# Mutating a minibinder against a PD-(D/E)XK nuclease family protein

The target is a PD-(D/E)XK nuclease family protein from Burkholderiales.

Target sequence: MHAVDKTAVIAQLQAFFEWLQQRWPGSTIRVEVPVEANRPDGARLRGRIDMLLDTPDGWVLLDYKSHPGGSRHDDALAREHGPQLSAYARAIEQCTGRAVKERWLYLPVSGRALQLQSAA

Starting minibinder: MSKKIKIKVEDVGLKLKKSSEESLDSLLEKYKYAIRVLIENMLKSSDPDFLSPEVREALLEILDEIDQ

This is the structural model for those sequences.
Amino acid sequence: MHAVDKTAVIAQLQAFFEWLQQRWPGSTIRVEVPVEANRPDGARLRGRIDMLLDTPDGWVLLDYKSHPGGSRHDDALAREHGPQLSAYARAIEQCTGRAVKERWLYLPVSGRALQLQSAA
Amino acid sequence: MSKKIKIKVEDVGLKLKKSSEESLDSLLEKYKYAIRVLIENMLKSSDPDFLSPEVREALLEILDEIDQ
Repeated sequence: MHAVDKTAVIAQLQAFFEWLQQRWPGSTIRVEVPVEANRPDGARLRGRIDMLLDTPDGWVLLDYKSHPGGSRHDDALAREHGPQLSAYARAIEQCTGRAVKERWLYLPVSGRALQLQSAA
Repeated sequence: MSKKIKIKVEDVGLKLKKSSEESLDSLLEKYKYAIRVLIENMLKSSDPDFLSPEVREALLEILDEIDQ
């Protein structure tokens, strides 16, 4: 039934944006933020950040993946996509002079959010 | 080279209180462009195991409402 599926999608959208406001109150949402930087090995980094939150304490970087997810995939997704997110974070820090305090992969199909944590 | 990244997982979906009273219009008032970008990213998947045809159609309907 189209109405039932649309209601479920709206509920997931509401849950995601409520989560953002609860987790980072007062933040400003920026989307499709272009980034460009030179890598040390001479390669050019070019991309777009799906969502960048402007918070009082620094940037929060989120990237969407349509992978349906499941807890058994969390480590592989973080390993596959984490380096690109870290490169984007470094580029944003260089361009703005503000720290990226948090980096996230959001999986909207499953409603899971994976925070990439420092290994140090 | 180790690529071991520590992660912390949060369940965004069913952990928040939902209200059937919140409308798409209310949500769009605050987050219209961010919602559009999110939906467009979800629709880029061509794999039906990622999005059922029913969910895909619902996303397209919401996208149409955003454009009005």

Every structure and effect on binding described here is a computed estimate, not a measurement.

1. Modeling suggests that, upon A58R, the binder loses affinity for the target. In the binder's second helix, A58 rests against target D5 and K6. Arginine keeps only K6, and binder E22 loses its hydrogen bond to target Q14. A long, positive side chain probably fits poorly beside that lysine. The starting design remains the current lead.

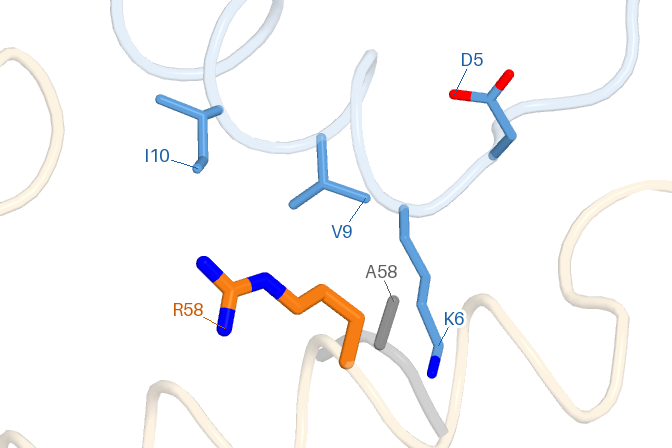
A58R near target D5, K6, V9 and I10, with the old side chain in gray, the new one in orange and target residues in blue. In every panel, a dashed line is a polar contact in that particular model; the discussion ignores those that don't recur across predictions.

2. With E10Q and Y31Q installed, the design is expected to be a far inferior binder. In the current lead, strand residue E10 forms a salt bridge with target R23 and a hydrogen bond with W19, while Y31 in the first helix lies against target F17 and I29. The candidate cannot be placed reliably on the target, so neither mutation can be singled out. Both are dropped.

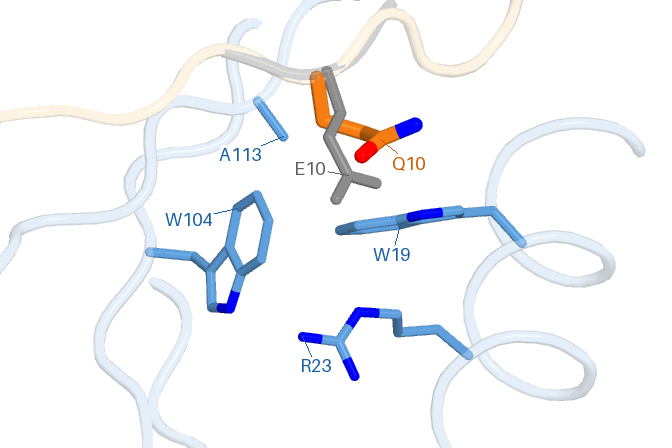
E10Q with target W19, R23, W104 and A113.

3. In silico, the affinity of the L27E and E57D variant falls far below that of the current lead. L27 in the first helix touches target L13 and Q14, and E57 in the second hydrogen-bonds to target H2. No trustworthy complex emerges, and the pair is discarded. Burying a charge beside target L13 is a plausible cost, though this is not tested alone.

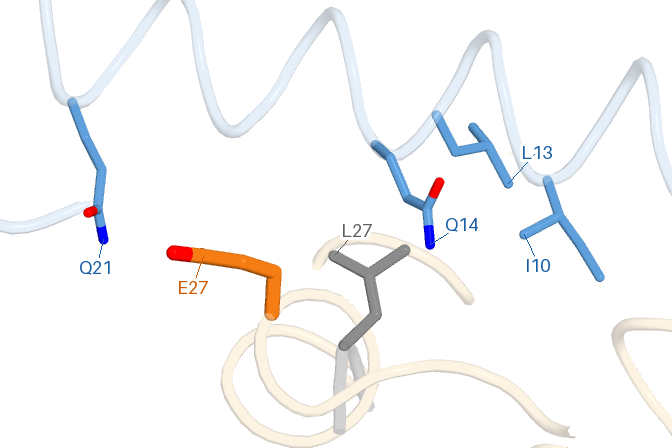
L27E with target I10, L13, Q14 and Q21.

4. Together, K6F, E10D and A34R are predicted to be highly unfavorable for binding. Binder K6 and E10 pair through their backbones with target Q117 and A113, while A34 in the first helix meets target F17. Arginine may crowd that ring, but the candidate's placement is too uncertain to tell. The current lead stands.

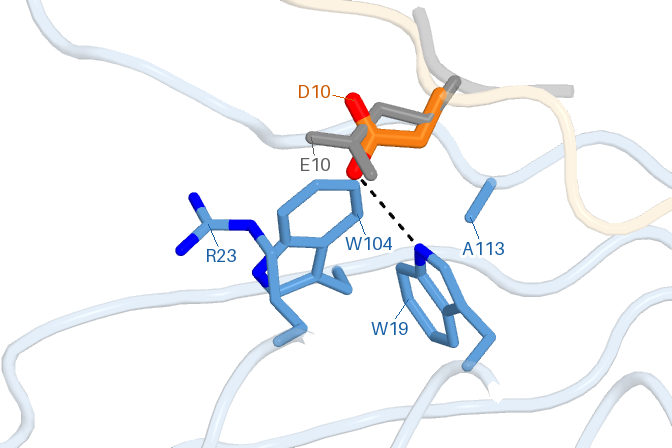
E10D with target W19, R23, W104 and A113.

5. Binding is modeled for L27M with A58D, and the pair hurts it. Methionine shifts from target L13 and Q14 to F17. Aspartate gains a hydrogen bond to the backbone of target K6 but sits near the negative target D5. Charge repulsion, the altered packing or both may be responsible, and neither mutation is kept.

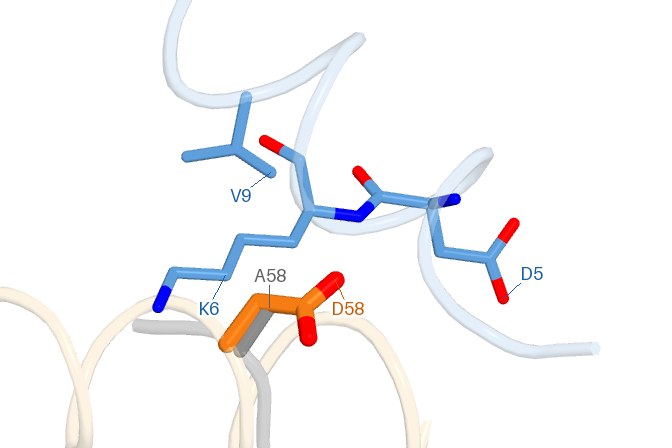
A58D beside target D5, K6 and V9.

6. Modeling suggests that, upon I7H and K18R, the binder roughly retains its affinity. On the strand, histidine preserves the contact with target D74, reaches A78 and hydrogen-bonds to D75, but binder I5 and V9 lose target L116 and L114, respectively. These changes may cancel out. Loop position 18 makes no lasting contact either way, and the current lead is unchanged.

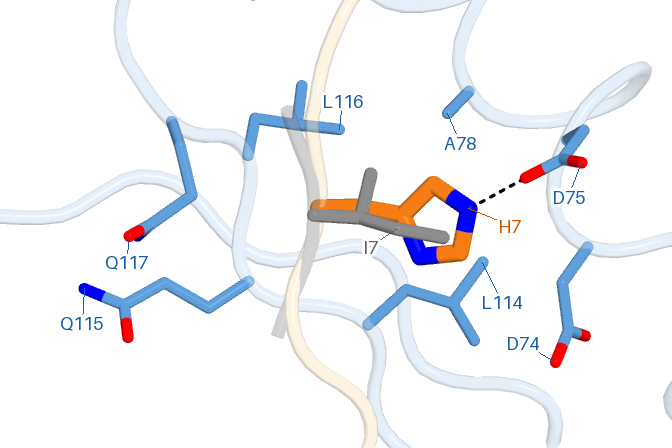
I7H among target D74, D75, A78 and L114 to Q117.

7. With S19A, N41F and F50Y installed, the design is predicted to be a superior binder. In the first helix, N41 meets only target Y64, whereas phenylalanine also covers K65, S66 and P108. In the binder's loops, Y50 adds target V109 to S66, H67 and P68, and A19 just grazes target Q14. Broader aromatic packing is the likely benefit. All three mutations enter the current lead.

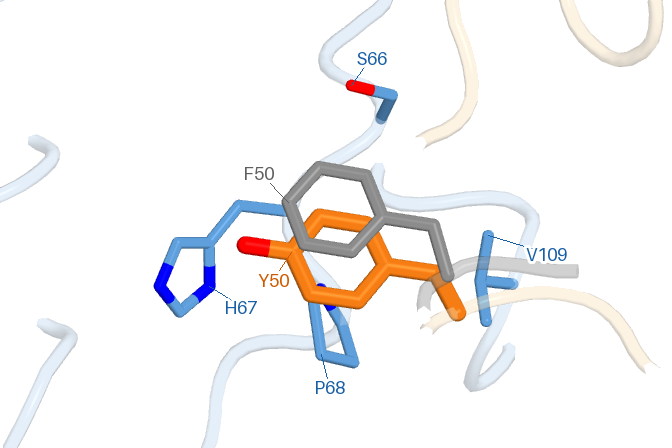
F50Y with target S66, H67, P68 and V109.

8. In silico, the affinity of the K15Y and E54H variant improves over the current lead. Loop residue K15 has no stable partner, but tyrosine lies across target A15, E18, W19 and Q22. In the second helix, histidine stays against target D5 without the glutamate's like charge. Either added packing or relieved repulsion could help, and both mutations are carried forward.

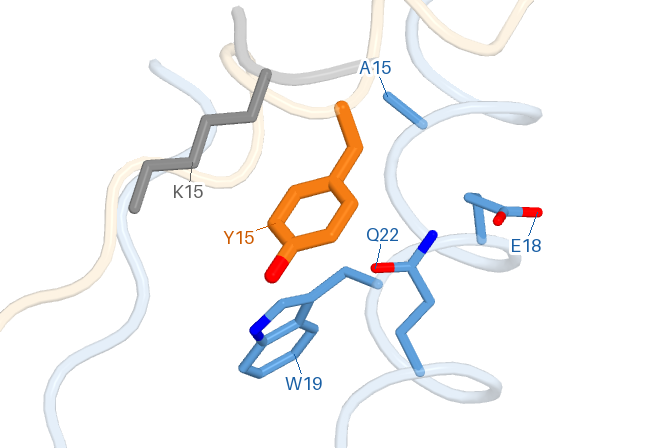
K15Y with target A15, E18, W19 and Q22.

9. The combination of K6D, E10S and Y15L is computed to be unfavorable for binding. Binder positions 6 and 10 lose their backbone hydrogen bonds to target Q117 and A113, and serine also gives up target W19, R23 and W104. Leucine holds none of the tyrosine's contacts. Both strand and loop appear to loosen, so the candidate is set aside.

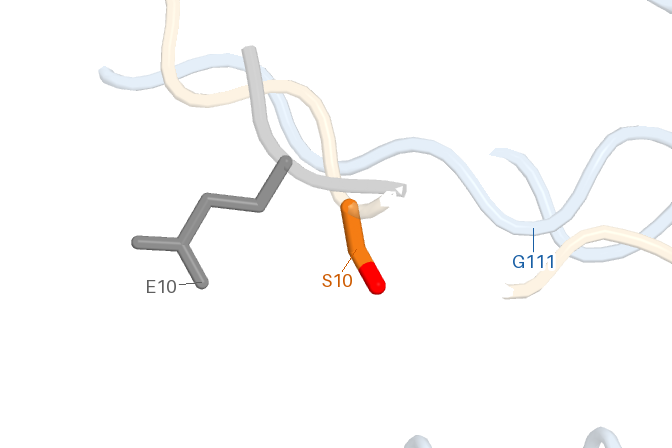
E10S near target G111, with the old binder superimposed on the new pose.

10. Binding is evaluated for F41L, which hurts it in the model. Leucine keeps target Y64 but no longer reaches K65, S66 or P108. This lone mutation suggests that hydrophobicity is not enough here, and that the broad ring is needed to span the patch. F41 stays.

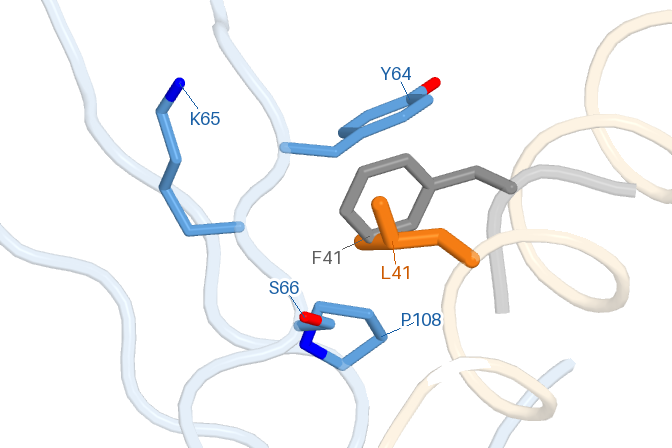
F41L with target Y64, K65, S66 and P108.

11. Modeling suggests that, upon K4L and L38V, the binder loses affinity. Loop position 4 only brushes target A119 with either side chain. In the first helix, L38 reaches target F16, Y64 and P108, while the shorter valine meets L13 and F17 instead. That lost reach is the likelier cause, and neither mutation is retained.

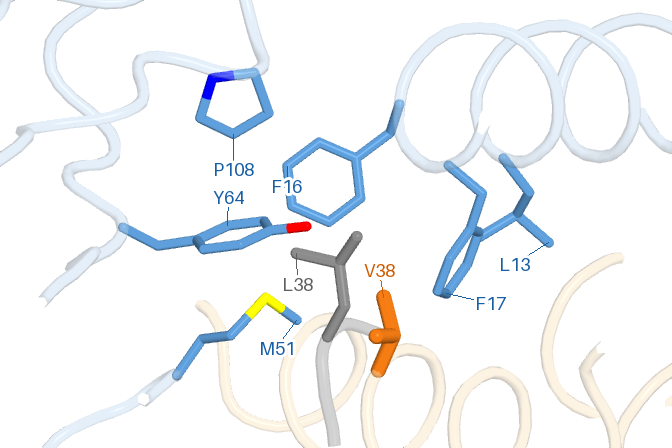
L38V among target L13, F16, F17, M51, Y64 and P108.

12. With Y50R installed, the design is expected to be an inferior binder. Arginine hydrogen-bonds to target S66 and still touches P68, but lets go of H67 and V109. Binder Y15 also slips from target A15 and E18. The new polar bond apparently cannot replace the packing of a ring, so Y50 remains.

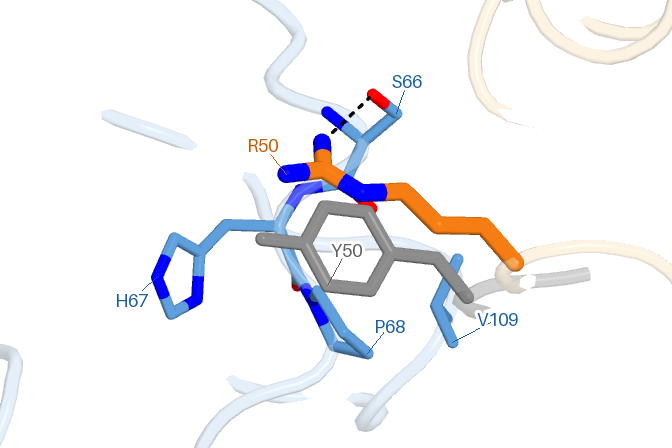
Y50R with target S66, H67, P68 and V109.

13. In silico, the affinity of the V9T, V37G and E61D variant declines relative to the current lead. On the strand, threonine keeps target L114 and adds a hydrogen bond to D74. Glycine removes first-helix packing against target V31 and E32. In the second helix, aspartate hydrogen-bonds to target H2 but forfeits the M1 contact and the K6 salt bridge. The losses seem to outweigh the new bonds, and all three are dropped.

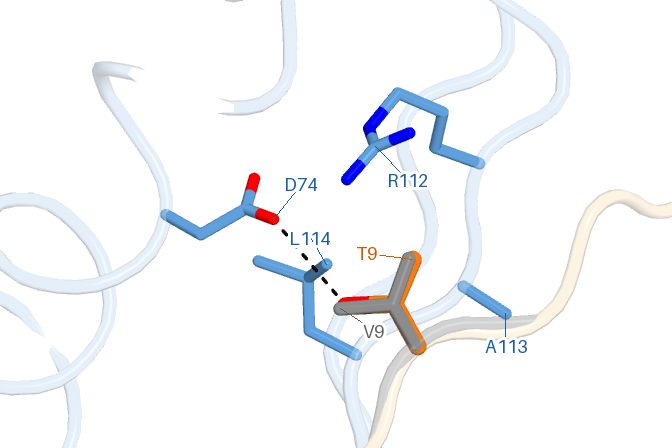
V9T with target D74, R112, A113 and L114.

14. L16A is predicted to be favorable for binding. This loop leucine leans on target A11 and A15, which alanine hardly reaches. No new contact appears, so the interface does not explain the gain. L16A joins the current lead.

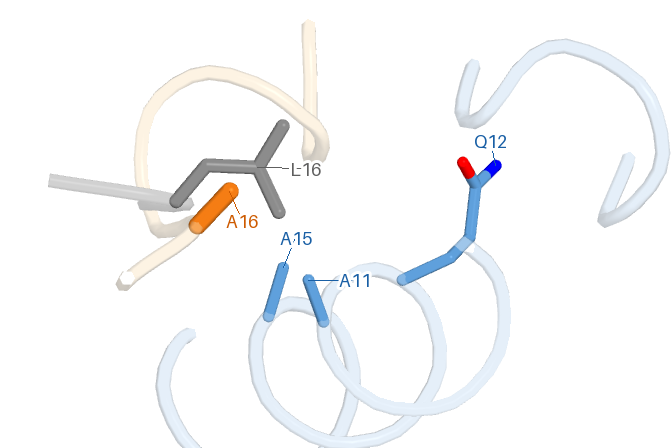
L16A near target A11, Q12 and A15.

15. Binding is modeled for V12I, L38F and F41I, which together hurt it. Loop position 12 keeps most of its partners, exchanging packing against target G111 for A113. Binder F38 trades target F16 and Y64 for L13 and Y106. Binder I41 holds only target Y64, as leucine does in candidate 10, so losing the ring probably contributes. None is adopted.

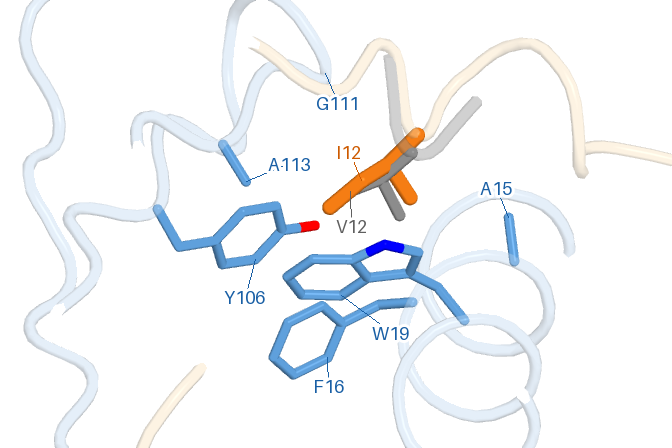
V12I among target A15, F16, W19, Y106, G111 and A113.

16. With E10A, S23T and A34P installed, the design is predicted to be a superior binder. Alanine loses the salt bridge to target R23, yet nestles against W19 and W104 and, unlike serine in candidate 9, keeps the backbone bond to A113. In the first helix, T23 turns a glancing touch of target Q14 into packing against I10 and Q14, and P34 adds target I29 and V31 to F17. Proline often disrupts helices, but its ring seems to suit this hydrophobic patch. All three are carried forward, with their separate effects unresolved.

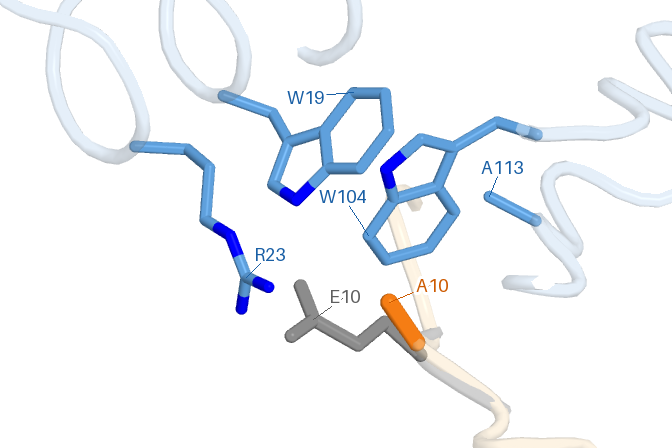
E10A with target W19, R23, W104 and A113.

17. In silico, the affinity of the G13L, V37G and L51Y variant is on par with the current lead. Two loop positions that scarcely reach the target now engage it: L13 meets target Q12 and G111, and Y51 lies against target V109 and hydrogen-bonds to its backbone. G37 again sheds packing against target V31 and E32, and binder Y33 loses the same partners, which may offset the gains. The current lead is kept.

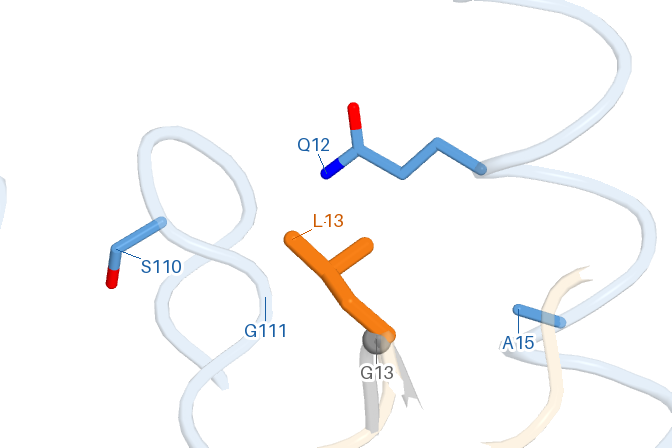
G13L near target Q12, A15, S110 and G111.

18. Y15K with E65K is computed to be unfavorable for binding. Lysine at position 15 only skims target A15 and Q22, giving up the tyrosine's broad contact. In the second helix, the charge reversal at position 65 removes a salt bridge to target K6. Both losses plausibly matter, and neither mutation is kept.

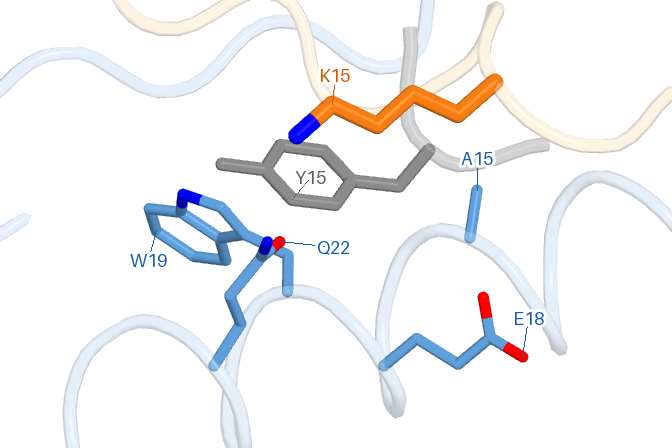
Y15K with target A15, E18, W19 and Q22.

19. Binding is evaluated for I7D, which is predicted to hurt it. Isoleucine sits against target D74, whereas aspartate leaves it and only grazes Q115. Binder K6 also loses its backbone bond to target Q117. Since histidine appears tolerated here, repulsion from target D74 and D75 is a reasonable explanation. I7 stays.

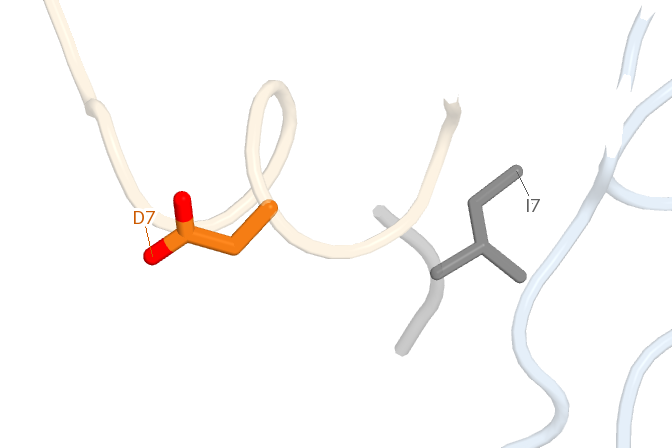
I7D with the old binder superimposed on the new pose and no target residue near enough to draw.

The best design overall is candidate 16, which carries E10A, K15Y, L16A, S19A, S23T, A34P, N41F, F50Y and E54H. It is predicted to bind far better than the starting design, and its interface is modeled with confidence.

Final sequence: MSKKIKIKVADVGLYAKKASEETLDSLLEKYKYPIRVLIEFMLKSSDPDYLSPHVREALLEILDEIDQ

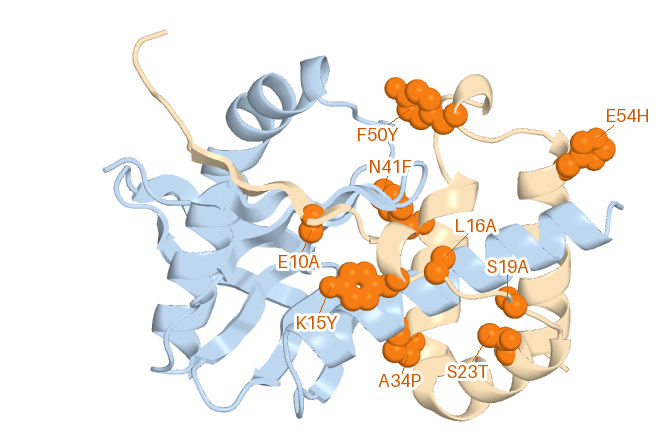
The final complex, with the target in pale blue, the binder in pale orange and side chains that differ from the start as orange spheres.

Against this target, the predictions favor a binder strand whose positions 6, 8 and 10 pair with the backbone of target Q117, Q115 and A113. Position 7 suits isoleucine or possibly histidine, and position 10 can do without its salt bridge when alanine preserves the pairing. In the following loop, they favor valine at 12 and tyrosine at 15, both against target A15 and W19, with a small alanine at 16.

Along the first helix, the preferred surface is largely hydrophobic. Binder L27, Y31 and P34 cover the patch around target L13, F17 and I29, and binder L38 reaches target F16, Y64 and P108. Aromatic rings at binder positions 41 and 50, lying along target Y64 to P68, have especially clear support, since replacing either alone weakens predicted binding. The second helix does best with a small residue at 58, glutamates at 61 and 65 facing target K6, and histidine at 54 beside target D5.

The predictions disfavor acidic residues next to target D5 or D74, arginine at binder position 58, and loss of the rings at 15, 41 or 50. Charges at 27 or 34 and replacements for L38 also look best avoided, although that evidence comes only from combined mutations.